Q: The target is a MIP18 family-like domain-containing protein, with this sequence: MVTEEKIRAALKECYDPEIPVNIVDLGLIYDIRIDGDNVEVDMTLTAPGCPMHVPMSEDARQKIEAIDGVKSAKVNVVWDPPWSPERLSSDAKKALGFGA

The starting antibody Fv, numbered sequentially along each chain, is: VH: QVQLVQSGAEVKKPGASVKVSCKASGYRSNLGVINWMRQAPGQGLEWMGWIIDGYDKTTYADKFQGRVTFTLDTSISTAYMELSRLRSDDTAVYYCARYKIFFGALLYWGQGTLVTVSS VL: DVVMTQSPLSLPVTLGQPASISCRSSQSHLDTNEPANLHWYLQKPGQSPQLLIYLISNRLSGVPDRFSGSGSGTDFTLKISRVEAEDVGVYYCMQGKQGLLTFGQGTKLEIK

Folding the sequences together gives this model.
Amino acid sequence: MVTEEKIRAALKECYDPEIPVNIVDLGLIYDIRIDGDNVEVDMTLTAPGCPMHVPMSEDARQKIEAIDGVKSAKVNVVWDPPWSPERLSSDAKKALGFGA
Amino acid sequence: QVQLVQSGAEVKKPGASVKVSCKASGYRSNLGVINWMRQAPGQGLEWMGWIIDGYDKTTYADKFQGRVTFTLDTSISTAYMELSRLRSDDTAVYYCARYKIFFGALLYWGQGTLVTVSS
Amino acid sequence: DVVMTQSPLSLPVTLGQPASISCRSSQSHLDTNEPANLHWYLQKPGQSPQLLIYLISNRLSGVPDRFSGSGSGTDFTLKISRVEAEDVGVYYCMQGKQGLLTFGQGTKLEIK
């Protein structure tokens, strides 16, 4: 019953503290791996060195673990490949003013 | 368009404490990641640490560990830096600055607060 | 601990001439899983520092195109193609590797 769709829905409840855009629409989720009831996610940030990776990854981990049927979640912060604006959803590009 | 407004200048004696405030206003009211810096007269910028709104997370530069405390009052969008056991070489302008996460850089700076420590 | 070393510390420049400021890191930013987080600030006389260039080479909106940043590894450079009177102040590089911020010593740019 654990599906990528349910995991993405949970991650859409995680927000950037400065921007009213969730981390999925920001293009921060690089990979979701499901092994039975165990979930592993690779996540990045828009800029390296930001101290927000700790609370943002922990928030994501907790939201995934709250899904019915999930026994464990692990969120890895990764920097390769570097994040780029092409990863933004259309809604996020609009909210951030890209193209301006 | 975020503005950070700091409390006014202070004169302190050695051994005292000082608490500097940094109030955020503008389109977004959350504090995000507030960094504190200081600049002694004629000297460069020195990072003191940061505090993250909403996660009870702080980091202090080693030099200040044990003497500095960062706090937040989110109800009034204000960050505080308290430095204890003041010495004359703590005389400096103290700055708060907010990270712009998207840039990974300190975009918004307060106007600075001069703290003078003299006997 | 990362140490950032700026050169020169004092930079007198004739109005309209180019200027170049070097920033060297004690640790390579090429050997980390975390890409270089290096920025340039200007502190004009009597003012707070202001961001000019973020992430090595990106000019902040409103910063004139005569400012450019470059570099990799341990060596980073800020260039001003033609110095104007409003460019006077102290320039700082700053790195943020692993969430720990370090400023260079500053380079004081003056019109001679």

A: All structures and binding outcomes here are predictions, with no measurements behind them.

Q: What does VH R28->T / VL N37->S do?

A: It comes out ahead in the prediction and becomes the parent, the design that further substitutions build on. The start has no reliable placement on the target, whereas this variant settles with VH T28, in CDR-H1, grazing target E18, and VL S37, in CDR-L1, grazing target P48 and G49. Smaller side chains may fit these loops more easily, but neither substitution can be credited alone.

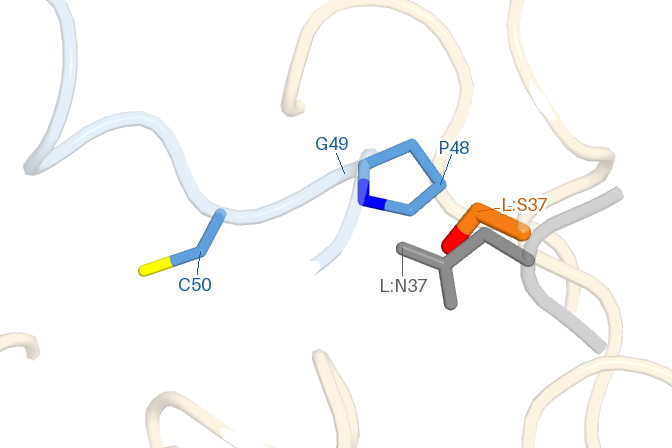
VL N37->S is shown near target P48, G49 and C50, with the old side chain gray, the new one orange and target residues blue. These views use one predicted model apiece and draw its polar contacts as dashes; the text goes by what most predictions agree on, which may be fewer bonds.

Q: How about VH I101->P / VH G104->R, both in CDR-H3?

A: That pair comes out far behind the parent, with no dependable pose. In the parent, VH I101 rests against target D16, E18 and I19, and its backbone hydrogen-bonds to target E18 and T46. Proline lacks an amide hydrogen and restricts the backbone, so it could disrupt that arrangement. Arginine may also be too large where VH G104 brushes target A47 and P48.

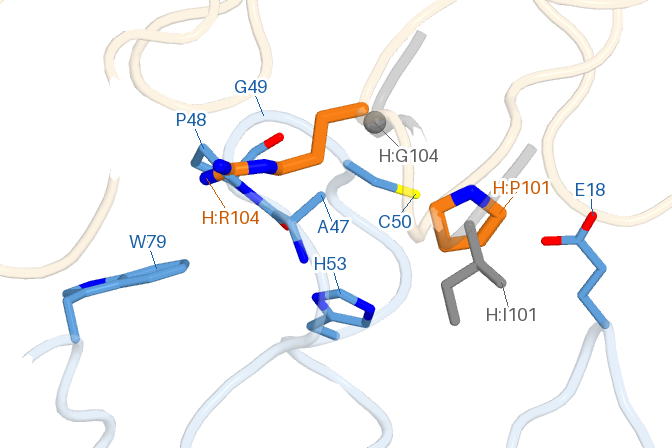
VH I101->P / VH G104->R is overlaid on the parent's pose, near target E18, A47, P48 and W79.

Q: And VH I52->W / VH Y55->F in CDR-H2?

A: The prediction puts this step far behind, and the binder loses its defined placement. VH I52 normally packs against target P51 and M52, and VH Y55 against target P17 and P55. Both replacements are hydrophobic, but tryptophan adds considerable bulk and phenylalanine removes a hydroxyl. Either could be responsible.

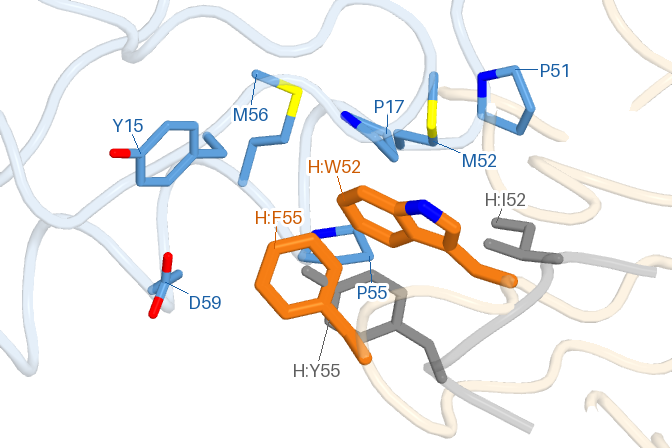
VH I52->W / VH Y55->F appears with target P17, P51, M52, P55 and D59.

Q: What happens with VH N30->D / VL G96->R?

A: It comes out far behind, without a convincing pose. The parent's VH N30 lies against target P17 and hydrogen-bonds to its backbone, while VL G96, in CDR-L3, just reaches target G49. Aspartate cannot donate a side-chain hydrogen bond as asparagine can, and arginine may crowd the target loop, though this step cannot separate those effects.

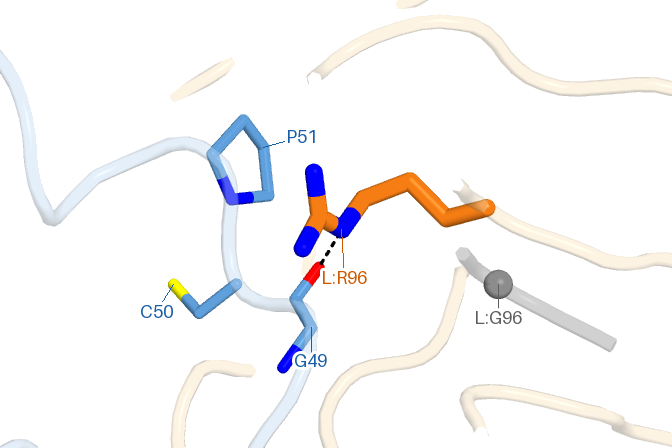
VL G96->R is drawn beside target G49, C50 and P51.

Q: Where does VH G104->M / VL E34->W land?

A: Far behind the parent, with no trustworthy model of the complex. VL E34, in CDR-L1, sits against target P48 and W79 in the parent, and VH G104 skims target A47 and P48. Enlarging both positions plausibly leaves too little room around target P48.

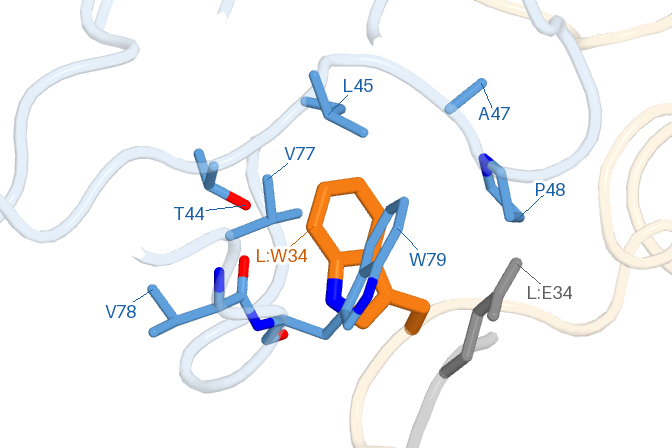
VL E34->W is laid onto the parent's pose, alongside target A47, P48, V78 and W79.

Q: What about VH G104->S / VL G99->E?

A: This also comes out far behind in the prediction, and its placement is uncertain. Both glycines make only faint contact, VH G104 with target A47 and P48, and VL G99, in CDR-L3, with target G49 and P51. Those contacts hardly explain so large a drop. Glycine may allow loop shapes that other residues resist.

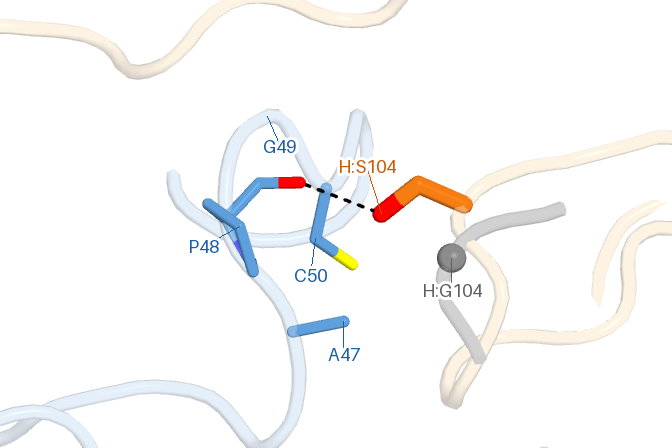
VH G104->S is seen next to target A47, P48, G49 and C50.

Q: How does VH R98->H / VL G96->H fare?

A: It falls far behind, again with no reliable pose. VH R98, in CDR-H3, forms a salt bridge with target E18 in the parent, which a shorter, mostly neutral histidine is unlikely to keep. However, the step also puts a ring in place of VL G96 near target G49, so the loss cannot be pinned on the salt bridge.

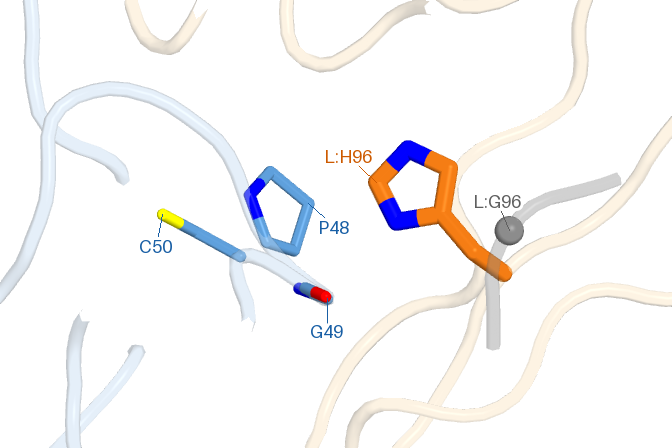
VL G96->H is shown with target P48, G49 and C50.

Q: What does VL L101->F do by itself?

A: It comes out ahead in the prediction and is carried into the new parent. Leucine at this CDR-L3 position has no consistent target contact, whereas phenylalanine reaches target P51. Aromatic faces pack well against proline rings, which probably helps. Elsewhere, VH I52 gains contact with target P17, VH V33 loses target M52, and the salt bridge to target E18 passes from VH R98 to VH K100.

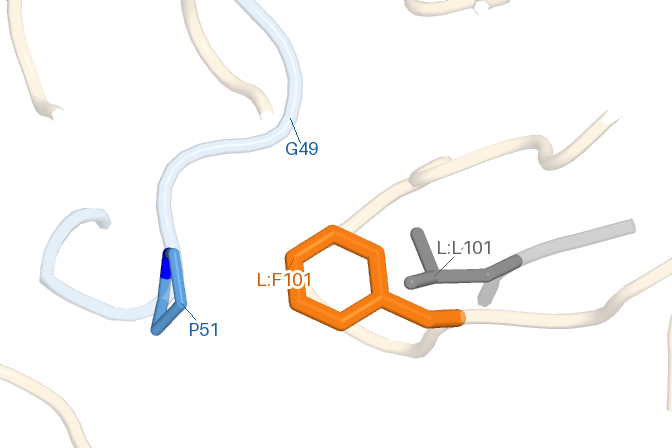
VL L101->F appears beside target G49 and P51.

Q: And VH N30->Y / VL E34->M?

A: The variant comes out far behind its parent and has no well-defined pose. In this parent, VH N30 only brushes target P17, E18 and P20, while VL E34 packs against target P48 and W79 and hydrogen-bonds to the backbone of target G49. Methionine would give up that bond, and tyrosine may be too bulky for its spot.

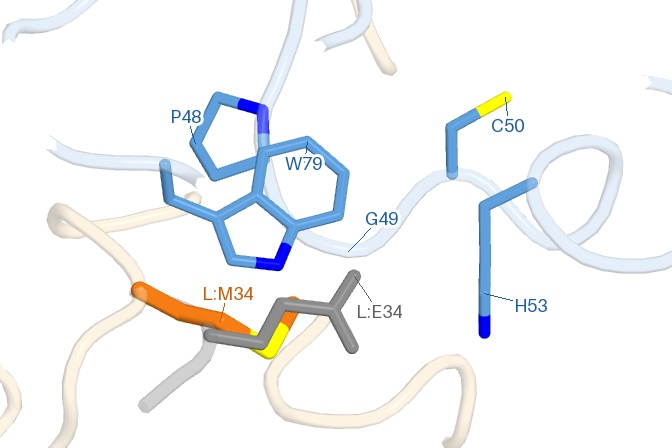
VL E34->M is drawn among target P48, G49, H53 and W79.

Q: What comes of VH K100->H / VH F103->I in CDR-H3?

A: In the prediction it comes out ahead, so both substitutions join the parent. VH H100 keeps only a light touch on target E18 in place of the salt bridge, and VH I103 loses phenylalanine's faint contact with target A47. VH K57 gains packing against target P55, while VL S37 loses a hydrogen bond to the backbone of target P48. These contacts do not readily explain the gain, but they suggest the salt bridge is dispensable.

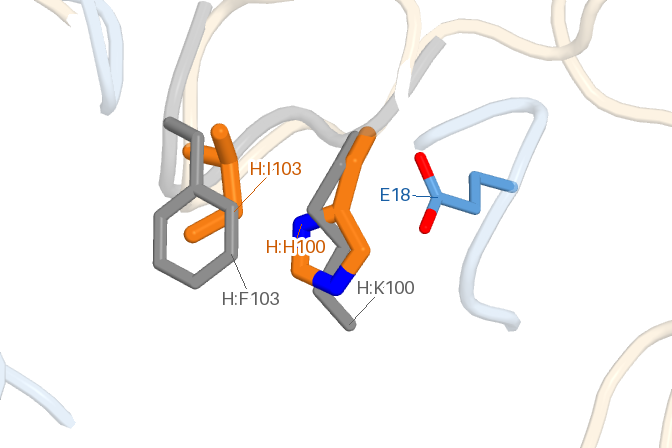
VH K100->H / VH F103->I is shown with target E18.

Q: How does VL E34->M do alone?

A: It comes out behind. Methionine still lies against target P48 and W79 and adds target P82, but the hydrogen bond to target G49 disappears. VL N33 picks up target D80 and P82, while VL P35 lets go of target P48 and W79, and VH F102 loses target F98. Glutamate's bond seems to hold CDR-L1 in a more favorable position.

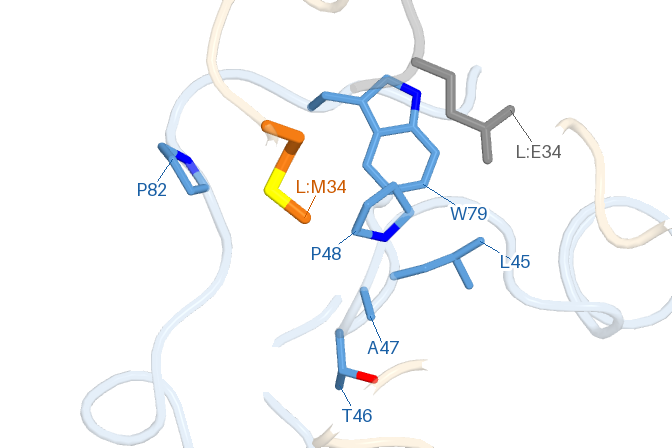
VL E34->M appears near target P48, W79 and P82, with the parent laid onto the new pose.

Q: What about VH G32->V in CDR-H1?

A: That substitution puts the design far behind in the prediction. Valine grazes target P17 and E18 just as glycine does, but VH Y55 loses its hydrogen bond to target D59 and gains contact with target M56. A branched side chain may strain CDR-H1 and disturb neighboring CDR-H2.

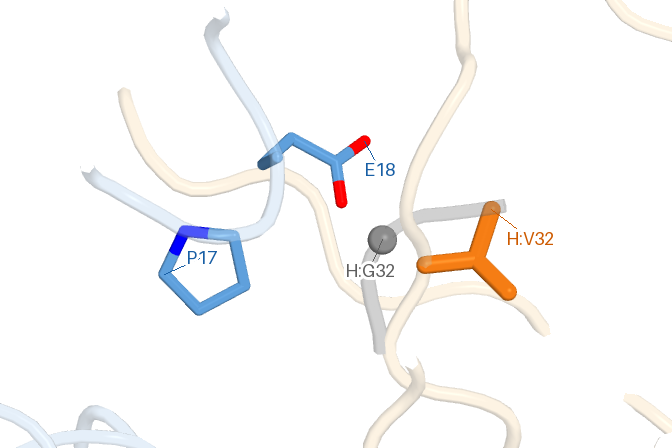
VH G32->V is seen beside target P17 and E18.

Q: And VH N30->G?

A: It comes out about level, and the parent keeps its asparagine. Glycine gives up the hydrogen bond to the backbone of target P17 and only skims target P17 and E18. VH F102 also loses target F98. Meanwhile, VH S29 gains a hydrogen bond to the backbone of target E18, which may compensate.

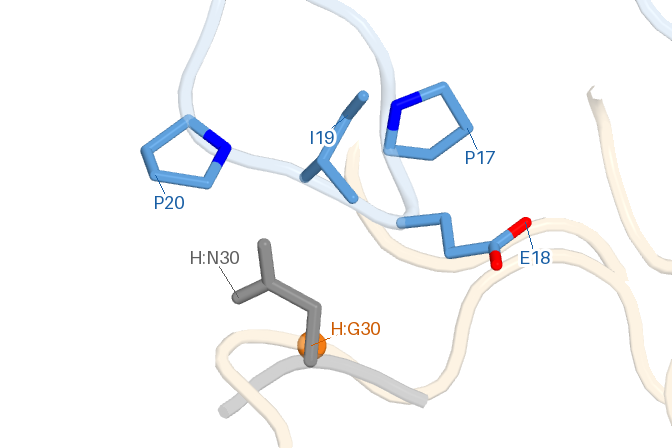
VH N30->G is drawn with target P17, E18, I19 and P20.

Q: Where does VH S29->D / VL S37->T come out?

A: Behind the parent. VH S29, in CDR-H1, lightly touches target P20, whereas aspartate makes no stable contact. VL T37 keeps serine's packing against target P48 and adds target G49, and VH Y55 gains target M56. Aspartate's charge may be unwelcome near acidic target E18, or threonine's extra methyl may crowd the loop; the contacts leave this open.

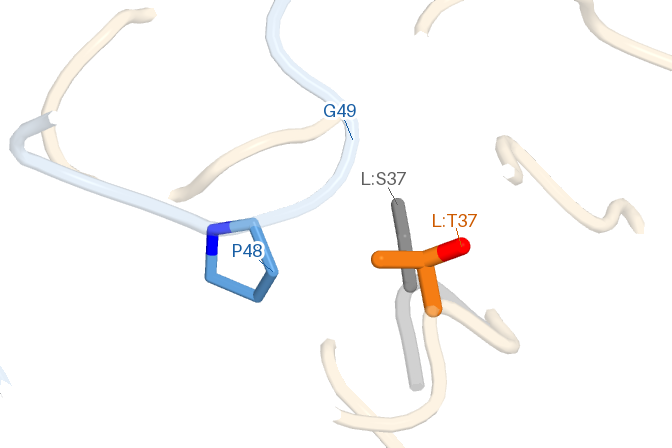
VL S37->T is shown next to target P48 and G49.

Q: What happens with VL N33->V / VL E34->M in CDR-L1?

A: The pair comes out far behind in the prediction. VL V33 trades a faint contact with target W79 for packing against target D80 and P82. VL M34 again adds target P82 but lacks the bond to target G49. VL P35 loses target P48 and W79, and VH Y55 exchanges its bond to target D59 for contact with target M56. Since methionine alone costs less on the same parent, valine appears to deepen the loss.

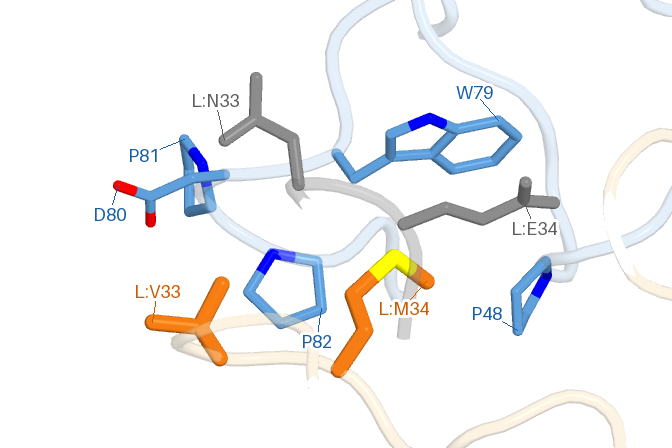
VL N33->V / VL E34->M appears near target P48, W79, D80 and P82, with the parent overlaid on the new pose.

Q: Which design ranks highest overall?

A: The one carrying VH R28->T / VH K100->H / VH F103->I / VL N37->S / VL L101->F. It comes out far ahead of the start in the prediction, with moderate confidence in its modelled interface. Its sequence is: VH: QVQLVQSGAEVKKPGASVKVSCKASGYTSNLGVINWMRQAPGQGLEWMGWIIDGYDKTTYADKFQGRVTFTLDTSISTAYMELSRLRSDDTAVYYCARYHIFIGALLYWGQGTLVTVSS VL: DVVMTQSPLSLPVTLGQPASISCRSSQSHLDTNEPASLHWYLQKPGQSPQLLIYLISNRLSGVPDRFSGSGSGTDFTLKISRVEAEDVGVYYCMQGKQGLFTFGQGTKLEIK

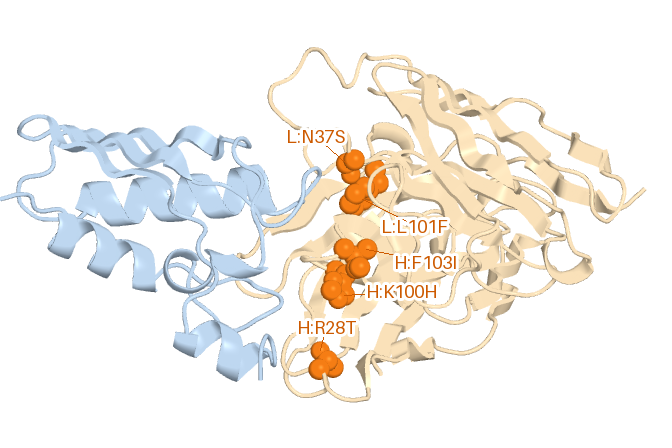
The whole final complex shows the target in pale blue, the binder in pale orange and side chains that differ from the start as orange spheres.

Q: So what does this target want from a binder?

A: The predictions favor hydrophobic and aromatic packing around its prolines, supported by hydrogen bonds. Target P51 is met by VH V33, W50 and Y99 together with VL F101, where phenylalanine outranks leucine. Target P48 is met by VL E34, P35, S37 and L55, with glutamate, which bonds to the backbone of target G49, preferred over methionine.

In CDR-H3, the favored design sets hydrophobic VH I101 and F102 against target I19, with the backbone of VH I101 bonding to target E18 and T46. In CDR-H2, aliphatic VH I52 and aromatic VH Y55 cover target P17 and M52, and the tyrosine hydrogen-bonds to target Y15 and D59. A salt bridge to target E18 appears optional, as does the side chain of VH N30.

The predictions disfavor valine at VH G32 and changes that draw CDR-L1 toward target P82 at the expense of its bond to target G49. They also lean toward keeping VH G104, VL G96 and VL G99 as glycines, although that evidence comes only from paired substitutions.